# Editing a minibinder against a Pseudomonas DUF2384 protein

The target, a DUF2384 domain-containing protein from an unclassified Pseudomonas: MAIVAALAEMPRFQPPPPRDGSIWSLLGLPTDVRLLQREIEKGMNHALIERFARISHLAPAQILRSLNLSERTLARRRESGRLQREESDRLVSLLTIYDAALQLFGGNAEAASRWLNSAERALGGQTPVEYLRTELGTREVLALIHRLEHGVFM

The starting design, a 70-residue minibinder: MSEWEREVERELEEIQREFGISEEVLEEIKREFEEILKKNGLDIALSPEPIGFLLVRYARAYAEWLAENQ

Modelled complex:
Amino acid sequence: MAIVAALAEMPRFQPPPPRDGSIWSLLGLPTDVRLLQREIEKGMNHALIERFARISHLAPAQILRSLNLSERTLARRRESGRLQREESDRLVSLLTIYDAALQLFGGNAEAASRWLNSAERALGGQTPVEYLRTELGTREVLALIHRLEHGVFM
Amino acid sequence: MSEWEREVERELEEIQREFGISEEVLEEIKREFEEILKKNGLDIALSPEPIGFLLVRYARAYAEWLAENQ
């Protein structure tokens, strides 16, 4: 009786929005749009790909496919030190999606990675990673994550 | 039982232990979560694994709120 009655008399629970621990912070990248655009224009450090793979639990091959990079091209980027602008822009898109998924799962990188590789009815039976190979699919995955976050946690 | 199901169960048990949440209160938290999913059409949009981990996040936030408001 007391627990049920106490809950009935309290303000209604409203989950708080997600907190810090973003992929941007973990990779040492700015979140200010102007600064990030400058990083993209300059070409992002190639080493970010390996660091992201370690943090995200995503397979390096999946990351490369999303960036439209071959191992051969990556080797050339290691020699020059930087990704090309288009590759950097794709990396930022991928990081944006990963960060949204990471926050959706409360900072649980393993759960985020597993979901990104799970076939979902909301995506016509495909995985979020499969959708990330196109810009349209990227927008659709982000929209799905935002629906979940807003519908459940806001 | 699958590995992810065991992981979700472990996380929920940890929340219960940490915050002193009874089974009755946990079942109410689950009921509210399920209603939110249905209201937003999300219960049929996702597979069970992501739903399980969303429940973990929701339950932790709820337990923290209960502790702060008692």
């Amino acid at each position: 009786m007391a627990i049920v009655a106490a809950l009935a008399e309290m303000p209604r629970f409203q989950p708080p929005p997600p907190r810090d621990g973003s992929i941007w912070s973990l990779l040492g990248l700015p979140t200010d749009v102007r600064l990030l655009q400058r990083e993209i224009e300059k070409g992002m450090n190639h080493a970010l790909i390996e660091r992201f793979a370690r943090i995200s639990h995503l397979a390096p091959a999946q990351i490369l496919r999303s960036l439209n990079l071959s191992e051969r091209t990556l080797a050339r980027r290691r020699e020059s030190g930087r990704l090309q602008r288009e590759e950097s822009d794709r990396l930022v898109s991928l990081l944006t999606i990963y960060d949204a998924a990471l926050q959706l799962f409360g900072g649980n990188a393993e759960a985020a990675s597993r979901w990104l590789n799970s076939a979902e009815r909301a995506l016509g039976g495909q995985t979020p990673v499969e959708y990330l190979r196109t810009e349209l699919g990227t927008r659709e995955v982000l929209a799905l994550i935002h629906r979940l976050e807003h519908g459940v946690f806001m | 039982m699958s590995e992810w199901e065991r992981e979700v169960e472990r996380e929920l048990e940890e929340i219960q232990r940490e915050f002193g949440i009874s089974e009755e209160v946990l079942e109410e938290i689950k009921r509210e979560f399920e209603e939110i999913l249905k209201k937003n059409g999300l219960d049929i949009a996702l597979s069970p694994e992501p739903i399980g981990f969303l429940l973990v996040r929701y339950a932790r936030a709820y337990a923290e709120w209960l502790a702060e408001n008692q």

The site on the target combines a hydrophobic helical surface (L104, F105, W115, L148, V152, F153), a proline-rich loop around F13 and another loop at E120–A122. Charged residues include E110, R114 and E149. The binder meets it mainly with helix 3, the preceding loop and helix 2.

All structures and binding outcomes here are computational estimates, and none has been measured. Each trial modifies the reference, meaning the best design so far, and replacements carry forward only when they improve on it.

## 1. N69Q

When N69Q is introduced into the starting design, predicted binding holds steady. The longer amide, at the end of helix 3, rests against target M10, which asparagine only grazes, but brings no net benefit.

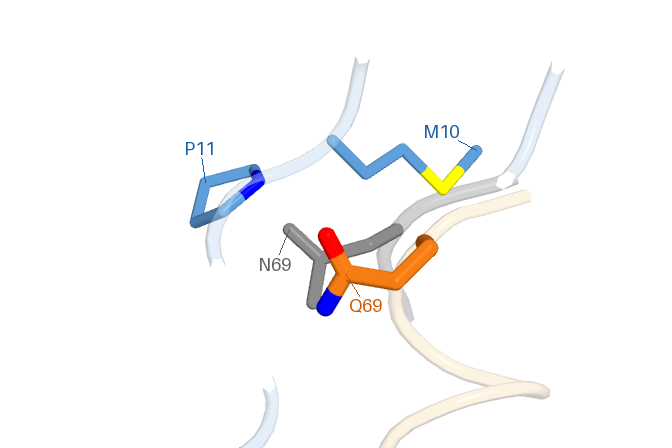
N69Q beside target M10 and P11, with the old side chain gray, the new one orange and target residues blue. These views use one predicted model apiece and draw its polar contacts as dashes; the discussion ignores those that don't recur across predictions.

## 2. L42D/A45N/P50D

The L42D/A45N/P50D variant is predicted to bind far less tightly than the reference. It cannot be placed reliably, so its contacts are unknown. Binder L42 originally covers target L148, and binder P50 meets target F105 and W115. Aspartates probably suit these nonpolar surfaces poorly, though no replacement is tested alone.

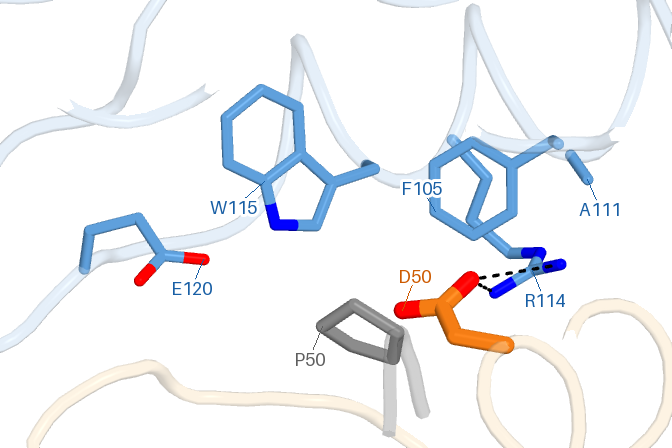
P50D with target F105, R114, W115 and E120.

## 3. Y58N

Introduced into the reference, Y58N produces a large loss in computed binding. This helix 3 tyrosine spans target F13, P15 and F153, whereas asparagine only brushes target V152 and F153. A small polar group apparently cannot replace the ring's broad surface.

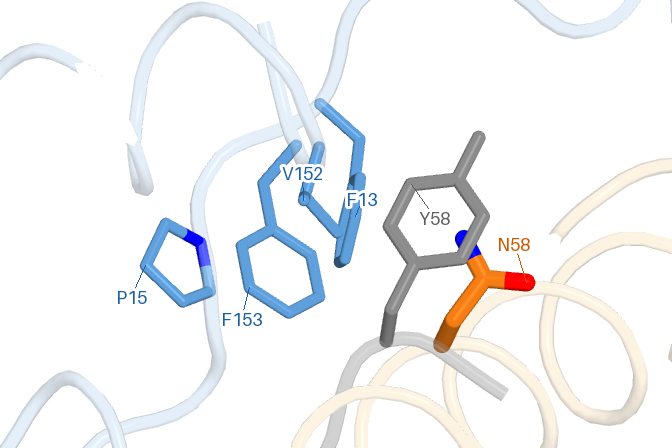
Y58N with target F13, P15, V152 and F153.

## 4. L42W/S47M/R57V

When L42W/S47M/R57V is modeled, the complex is strongly destabilized. No dependable arrangement emerges. In the reference, binder R57 hydrogen-bonds to the backbone of target Q103 and L104 and pairs with target E149, while binder S47 bonds to target E120. Valine and methionine cannot reproduce those side-chain bonds, and tryptophan may crowd the binder's loop.

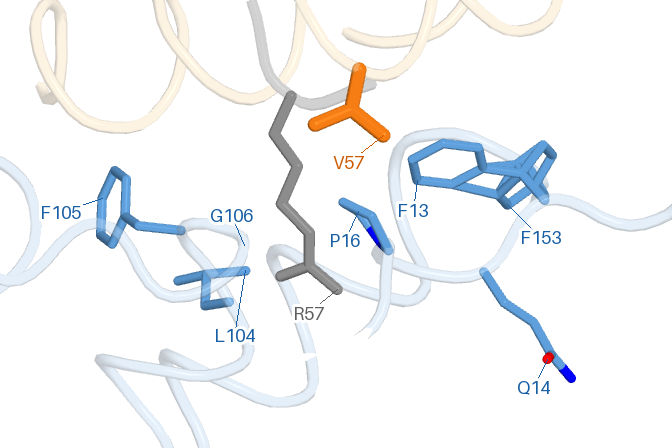
R57V with target L104, F105, G106 and F153.

## 5. F33V/A45I/Y58F

With F33V/A45I/Y58F, predicted binding declines sharply. The binder shifts, and its V33 loses target V152, although its I45 keeps the backbone bond to target A122. Binder F58 leaves the tyrosine's partners for target L7 and V152. The missing hydroxyl cannot be blamed separately.

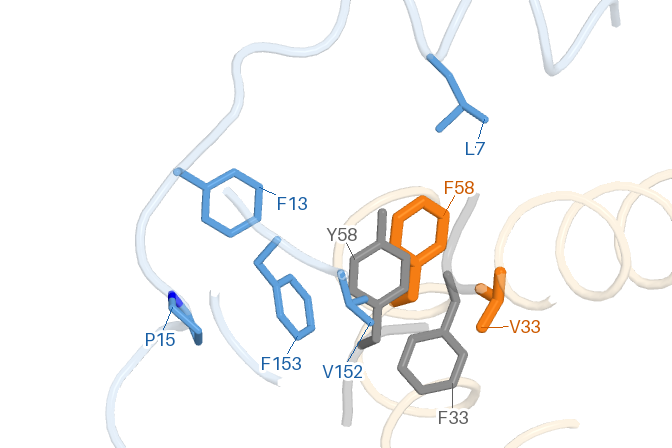
Y58F and F33V with target L7, F13, P15, V152 and F153.

## 6. F33W/R57Q/A61L

The F33W/R57Q/A61L variant is expected to bind much more weakly than the reference. Its placement is uncertain. Glutamine lacks the charge for the salt bridge to target E149, while the other replacements add bulk where the binder meets target V152 and F13. Any of these could contribute.

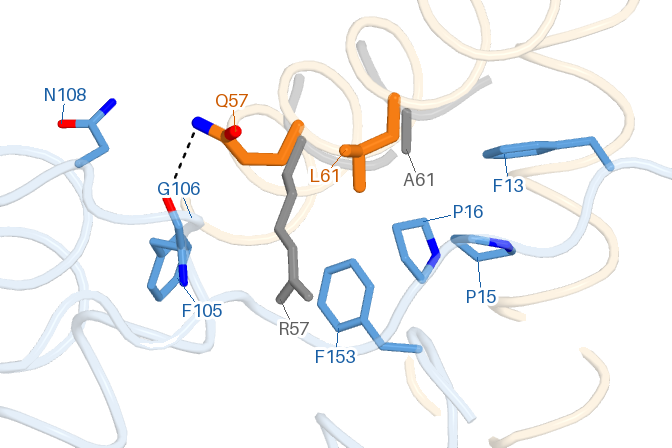
R57Q and A61L with target F13, P15, F105 and F153.

## 7. F33S

F33S produces a loss in predicted binding. Serine gives up this helix 2 position's hydrophobic contact with target V152. The binder shifts and its loop loses backbone bonds to target E120 and A122, suggesting that the ring helps orient the wider interface.

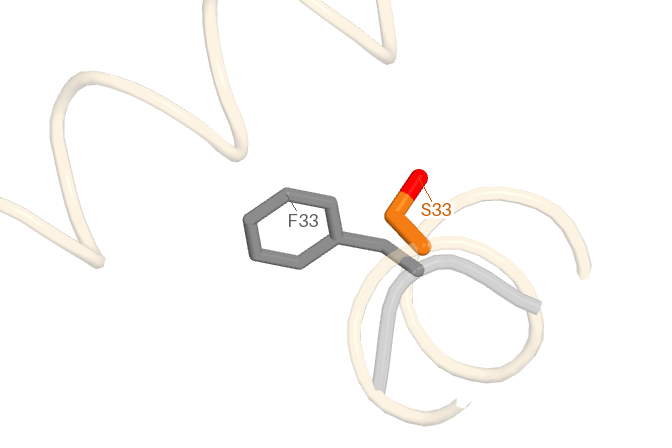
F33S, with the old binder laid onto the new pose.

## 8. A45V/F53E/R57L

Modeling A45V/F53E/R57L gives a greatly destabilized complex. The new contacts cannot be trusted, but the old ones suggest reasons. Binder F53 lies against target F105, A111 and R114, a partly nonpolar setting for glutamate, and leucine cannot supply binder R57's polar bonds.

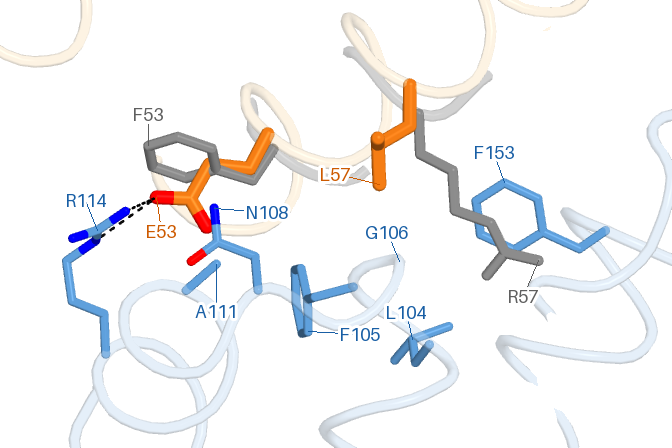
R57L and F53E with target L104, F105, A111 and R114.

## 9. E7Q/L46H/W65M

When E7Q/L46H/W65M enters the reference, computed binding declines. Binder Q7 loses the salt bridge to target R114, and binder M65 loses tryptophan's coverage of target M10–F13. In the shifted complex, binder H46 engages target R121 instead of L148, apparently without making up the difference.

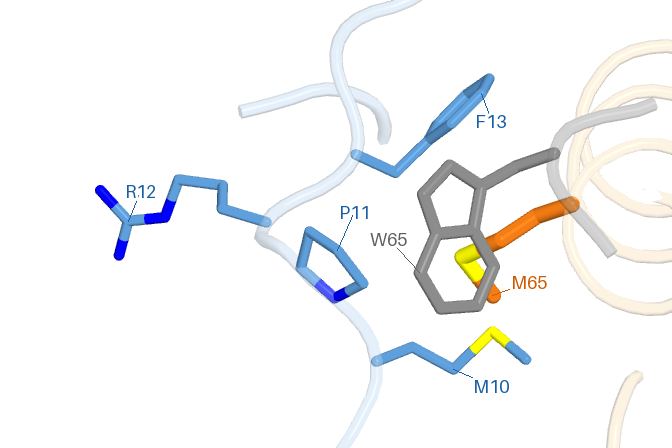
W65M with target M10, P11, R12 and F13.

## 10. L42M/Y62P/L66Q

The L42M/Y62P/L66Q variant has far weaker predicted binding than the reference. No reliable complex is found. Proline removes a ring that contacts target F13 and may disrupt helix 3, while glutamine puts a polar group where leucine meets target M10. Their effects cannot be separated from L42M's.

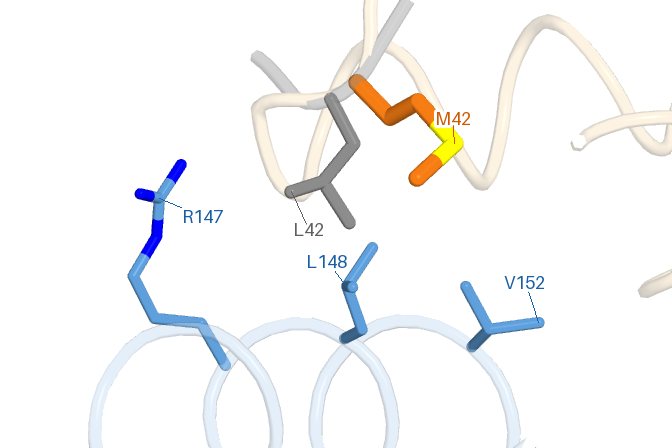
L42M laid onto the earlier design's pose, with target R147, L148 and V152.

## 11. E49M/F53Y/A61K

Introduced into the reference, E49M/F53Y/A61K produces a large gain in predicted binding, and the variant becomes the new reference. All three sit in helix 3. Binder M49 gives up a salt bridge to target R114 but still lies against it and also reaches target W115. Binder Y53 keeps target F105 and A111 and adds a hydrogen bond to R114. Binder K61 only grazes target F153.

Elsewhere, binder E3 and W4 gain contacts with target R114. Better packing and bonding around that arginine plausibly explain the gain, but no single replacement can take the credit.

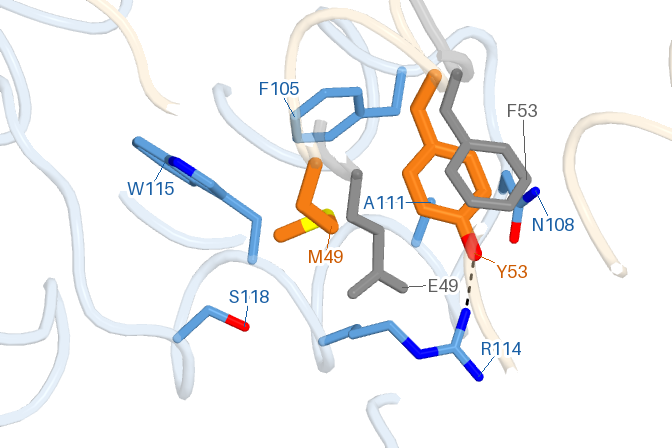
F53Y and E49M with target F105, A111, R114 and W115.

## 12. Q16M

When Q16M is modeled, the complex is essentially unaffected. Neither side chain at this helix 1 position makes lasting contact with the target, and the reference keeps glutamine.

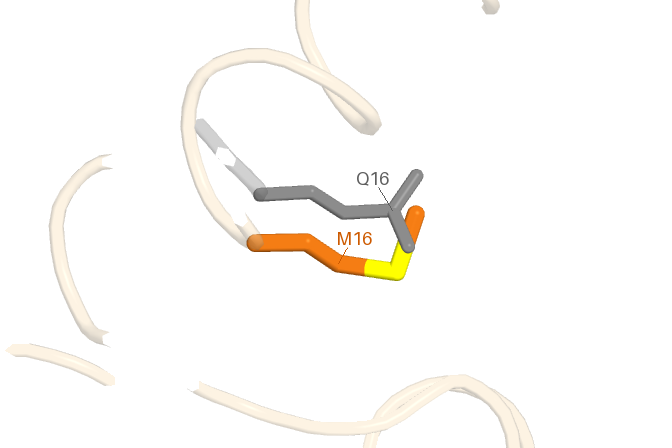
A close-up of Q16M.

## 13. L54M

When L54M is introduced, predicted binding improves, and the replacement joins the reference. Methionine retains leucine's contacts with target L104, F105 and F153 and extends to L148 and V152. Its longer, flexible chain seems to fill this hydrophobic patch more completely.

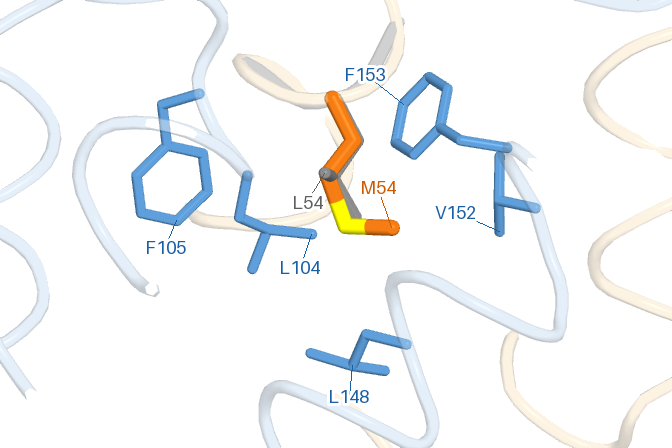
L54M, with the old binder laid onto the new pose, among target L104, F105, L148, V152 and F153.

## 14. I36T

The I36T variant is predicted to bind about as tightly as the reference, which stays unchanged. Threonine, branched like isoleucine, still touches target V152 from helix 2, which may be all this position needs.

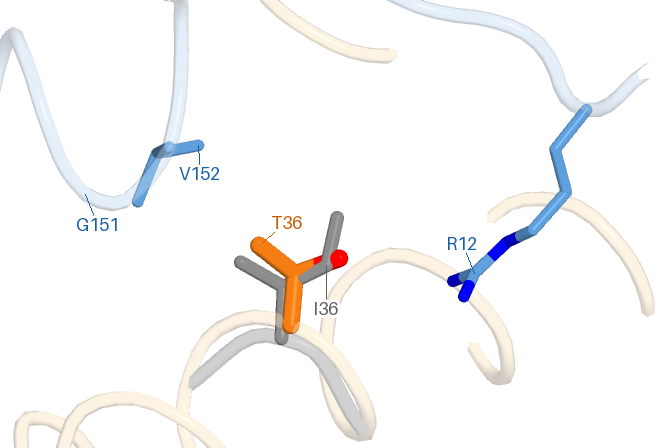
I36T with target R12, G151 and V152.

## 15. Y53R

Y53R produces a large loss in computed binding. Arginine still reaches target F105 and A111, but the hydrogen bond to target R114 disappears. Losing the ring and placing a positive charge near R114 are both likely costs.

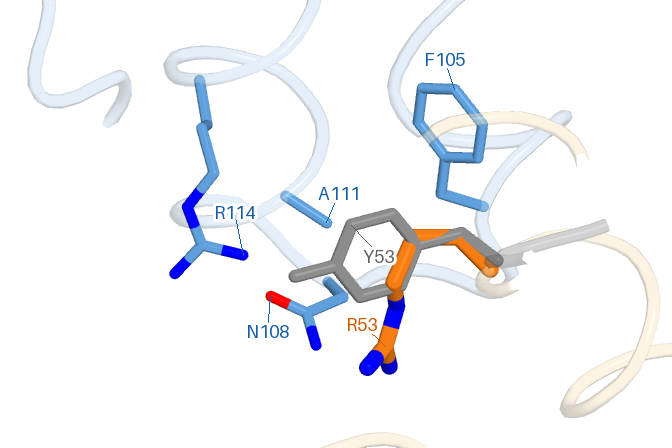
Y53R with target F105, N108, A111 and R114.

## 16. M54A

When M54A is modeled, the complex is severely destabilized. Alanine only skims target L148 and F153 and loses L104, F105 and V152. It probably leaves a gap that leucine fills partly and methionine more fully.

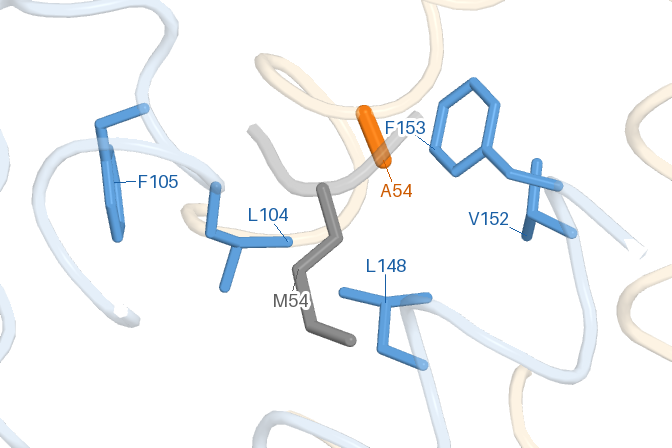
M54A with target L104, F105, L148, V152 and F153.

## 17. E3Q/Y53I/Y58I

With E3Q/Y53I/Y58I, predicted binding falls steeply. The binder has no trustworthy placement. Neutralizing binder E3 could ease repulsion from target E110, but losing the rings that face target F105 and F13 probably outweighs any relief.

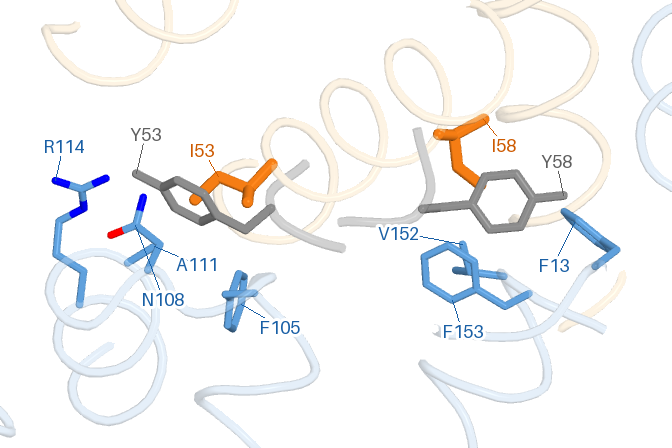
Y53I and Y58I with target F13, F105, R114 and F153.

## 18. L37V/M54L/K61A

The L37V/M54L/K61A variant is expected to bind far less tightly than the reference. Binder L54 loses target F105 and V152, consistent with methionine's earlier advantage. Binder A61 touches target F13 and P16, as lysine does in the current reference, and binder V37 loses only a faint contact with target V152. These contacts do not fully explain the size of the drop.

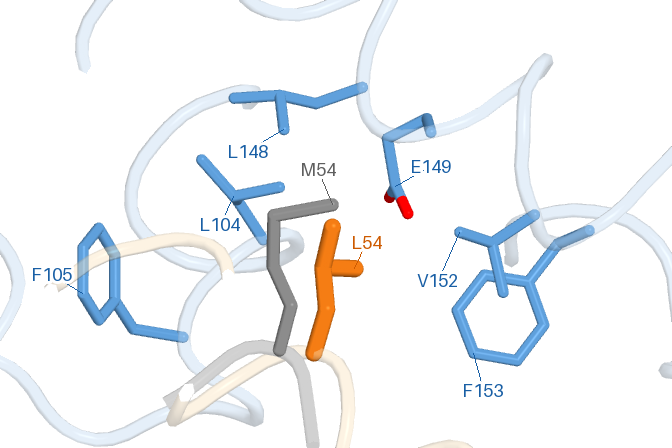
M54L with target L104, F105, L148, V152 and F153.

## 19. L37G

L37G produces no net change in predicted binding and is not kept. This helix 2 leucine only brushes target V152, so removing its side chain appears to cost the interface little.

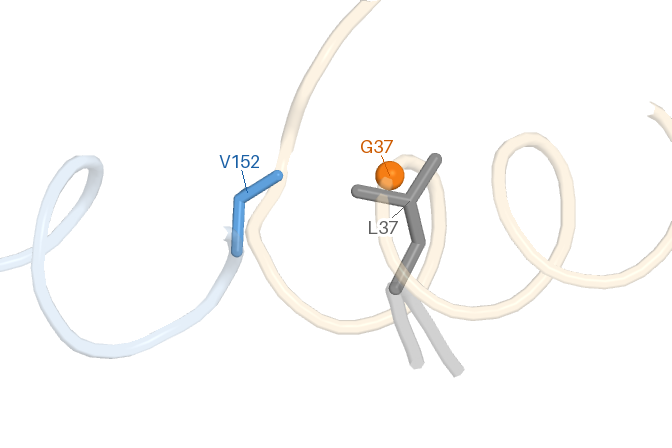
L37G with target V152.

## The best design and what the target wants

The best design carries E49M/F53Y/L54M/A61K and is predicted to bind far better than the start.

Its sequence: MSEWEREVERELEEIQREFGISEEVLEEIKREFEEILKKNGLDIALSPMPIGYMLVRYARKYAEWLAENQ

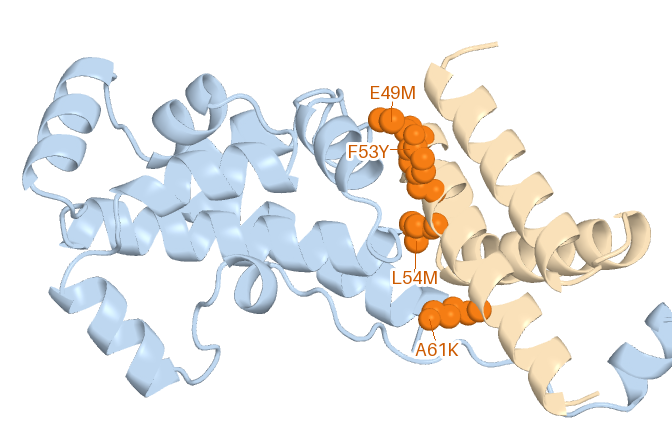
The final complex, with the target pale blue, the binder pale orange and side chains that differ from the start as orange spheres.

The predictions favor an interface carried by binder helix 3. Single replacements support a long, flexible hydrophobic side chain at 54, with methionine ahead of leucine and alanine. They also favor tyrosine over arginine at 53, beside target F105 and R114, and tyrosine over asparagine at 58, between target F13 and F153. On helix 2, phenylalanine at 33 suits target V152 better than serine.

Evidence from combined replacements is less specific. It favors keeping binder M49 and P50 against target W115, binder R57 for its backbone bonds and salt bridge to target E149, and binder K61, Y62 and W65 along the target's F13 loop. The binder loop's hydrogen bonds to target E120–A122 also look worth preserving.

Binder positions 16, 36, 37 and 69 tolerate the single replacements tried. The predictions argue against shrinking the central hydrophobic side chains or putting charge at 53 and, more tentatively, against aspartate at 42 or 50 and proline at 62.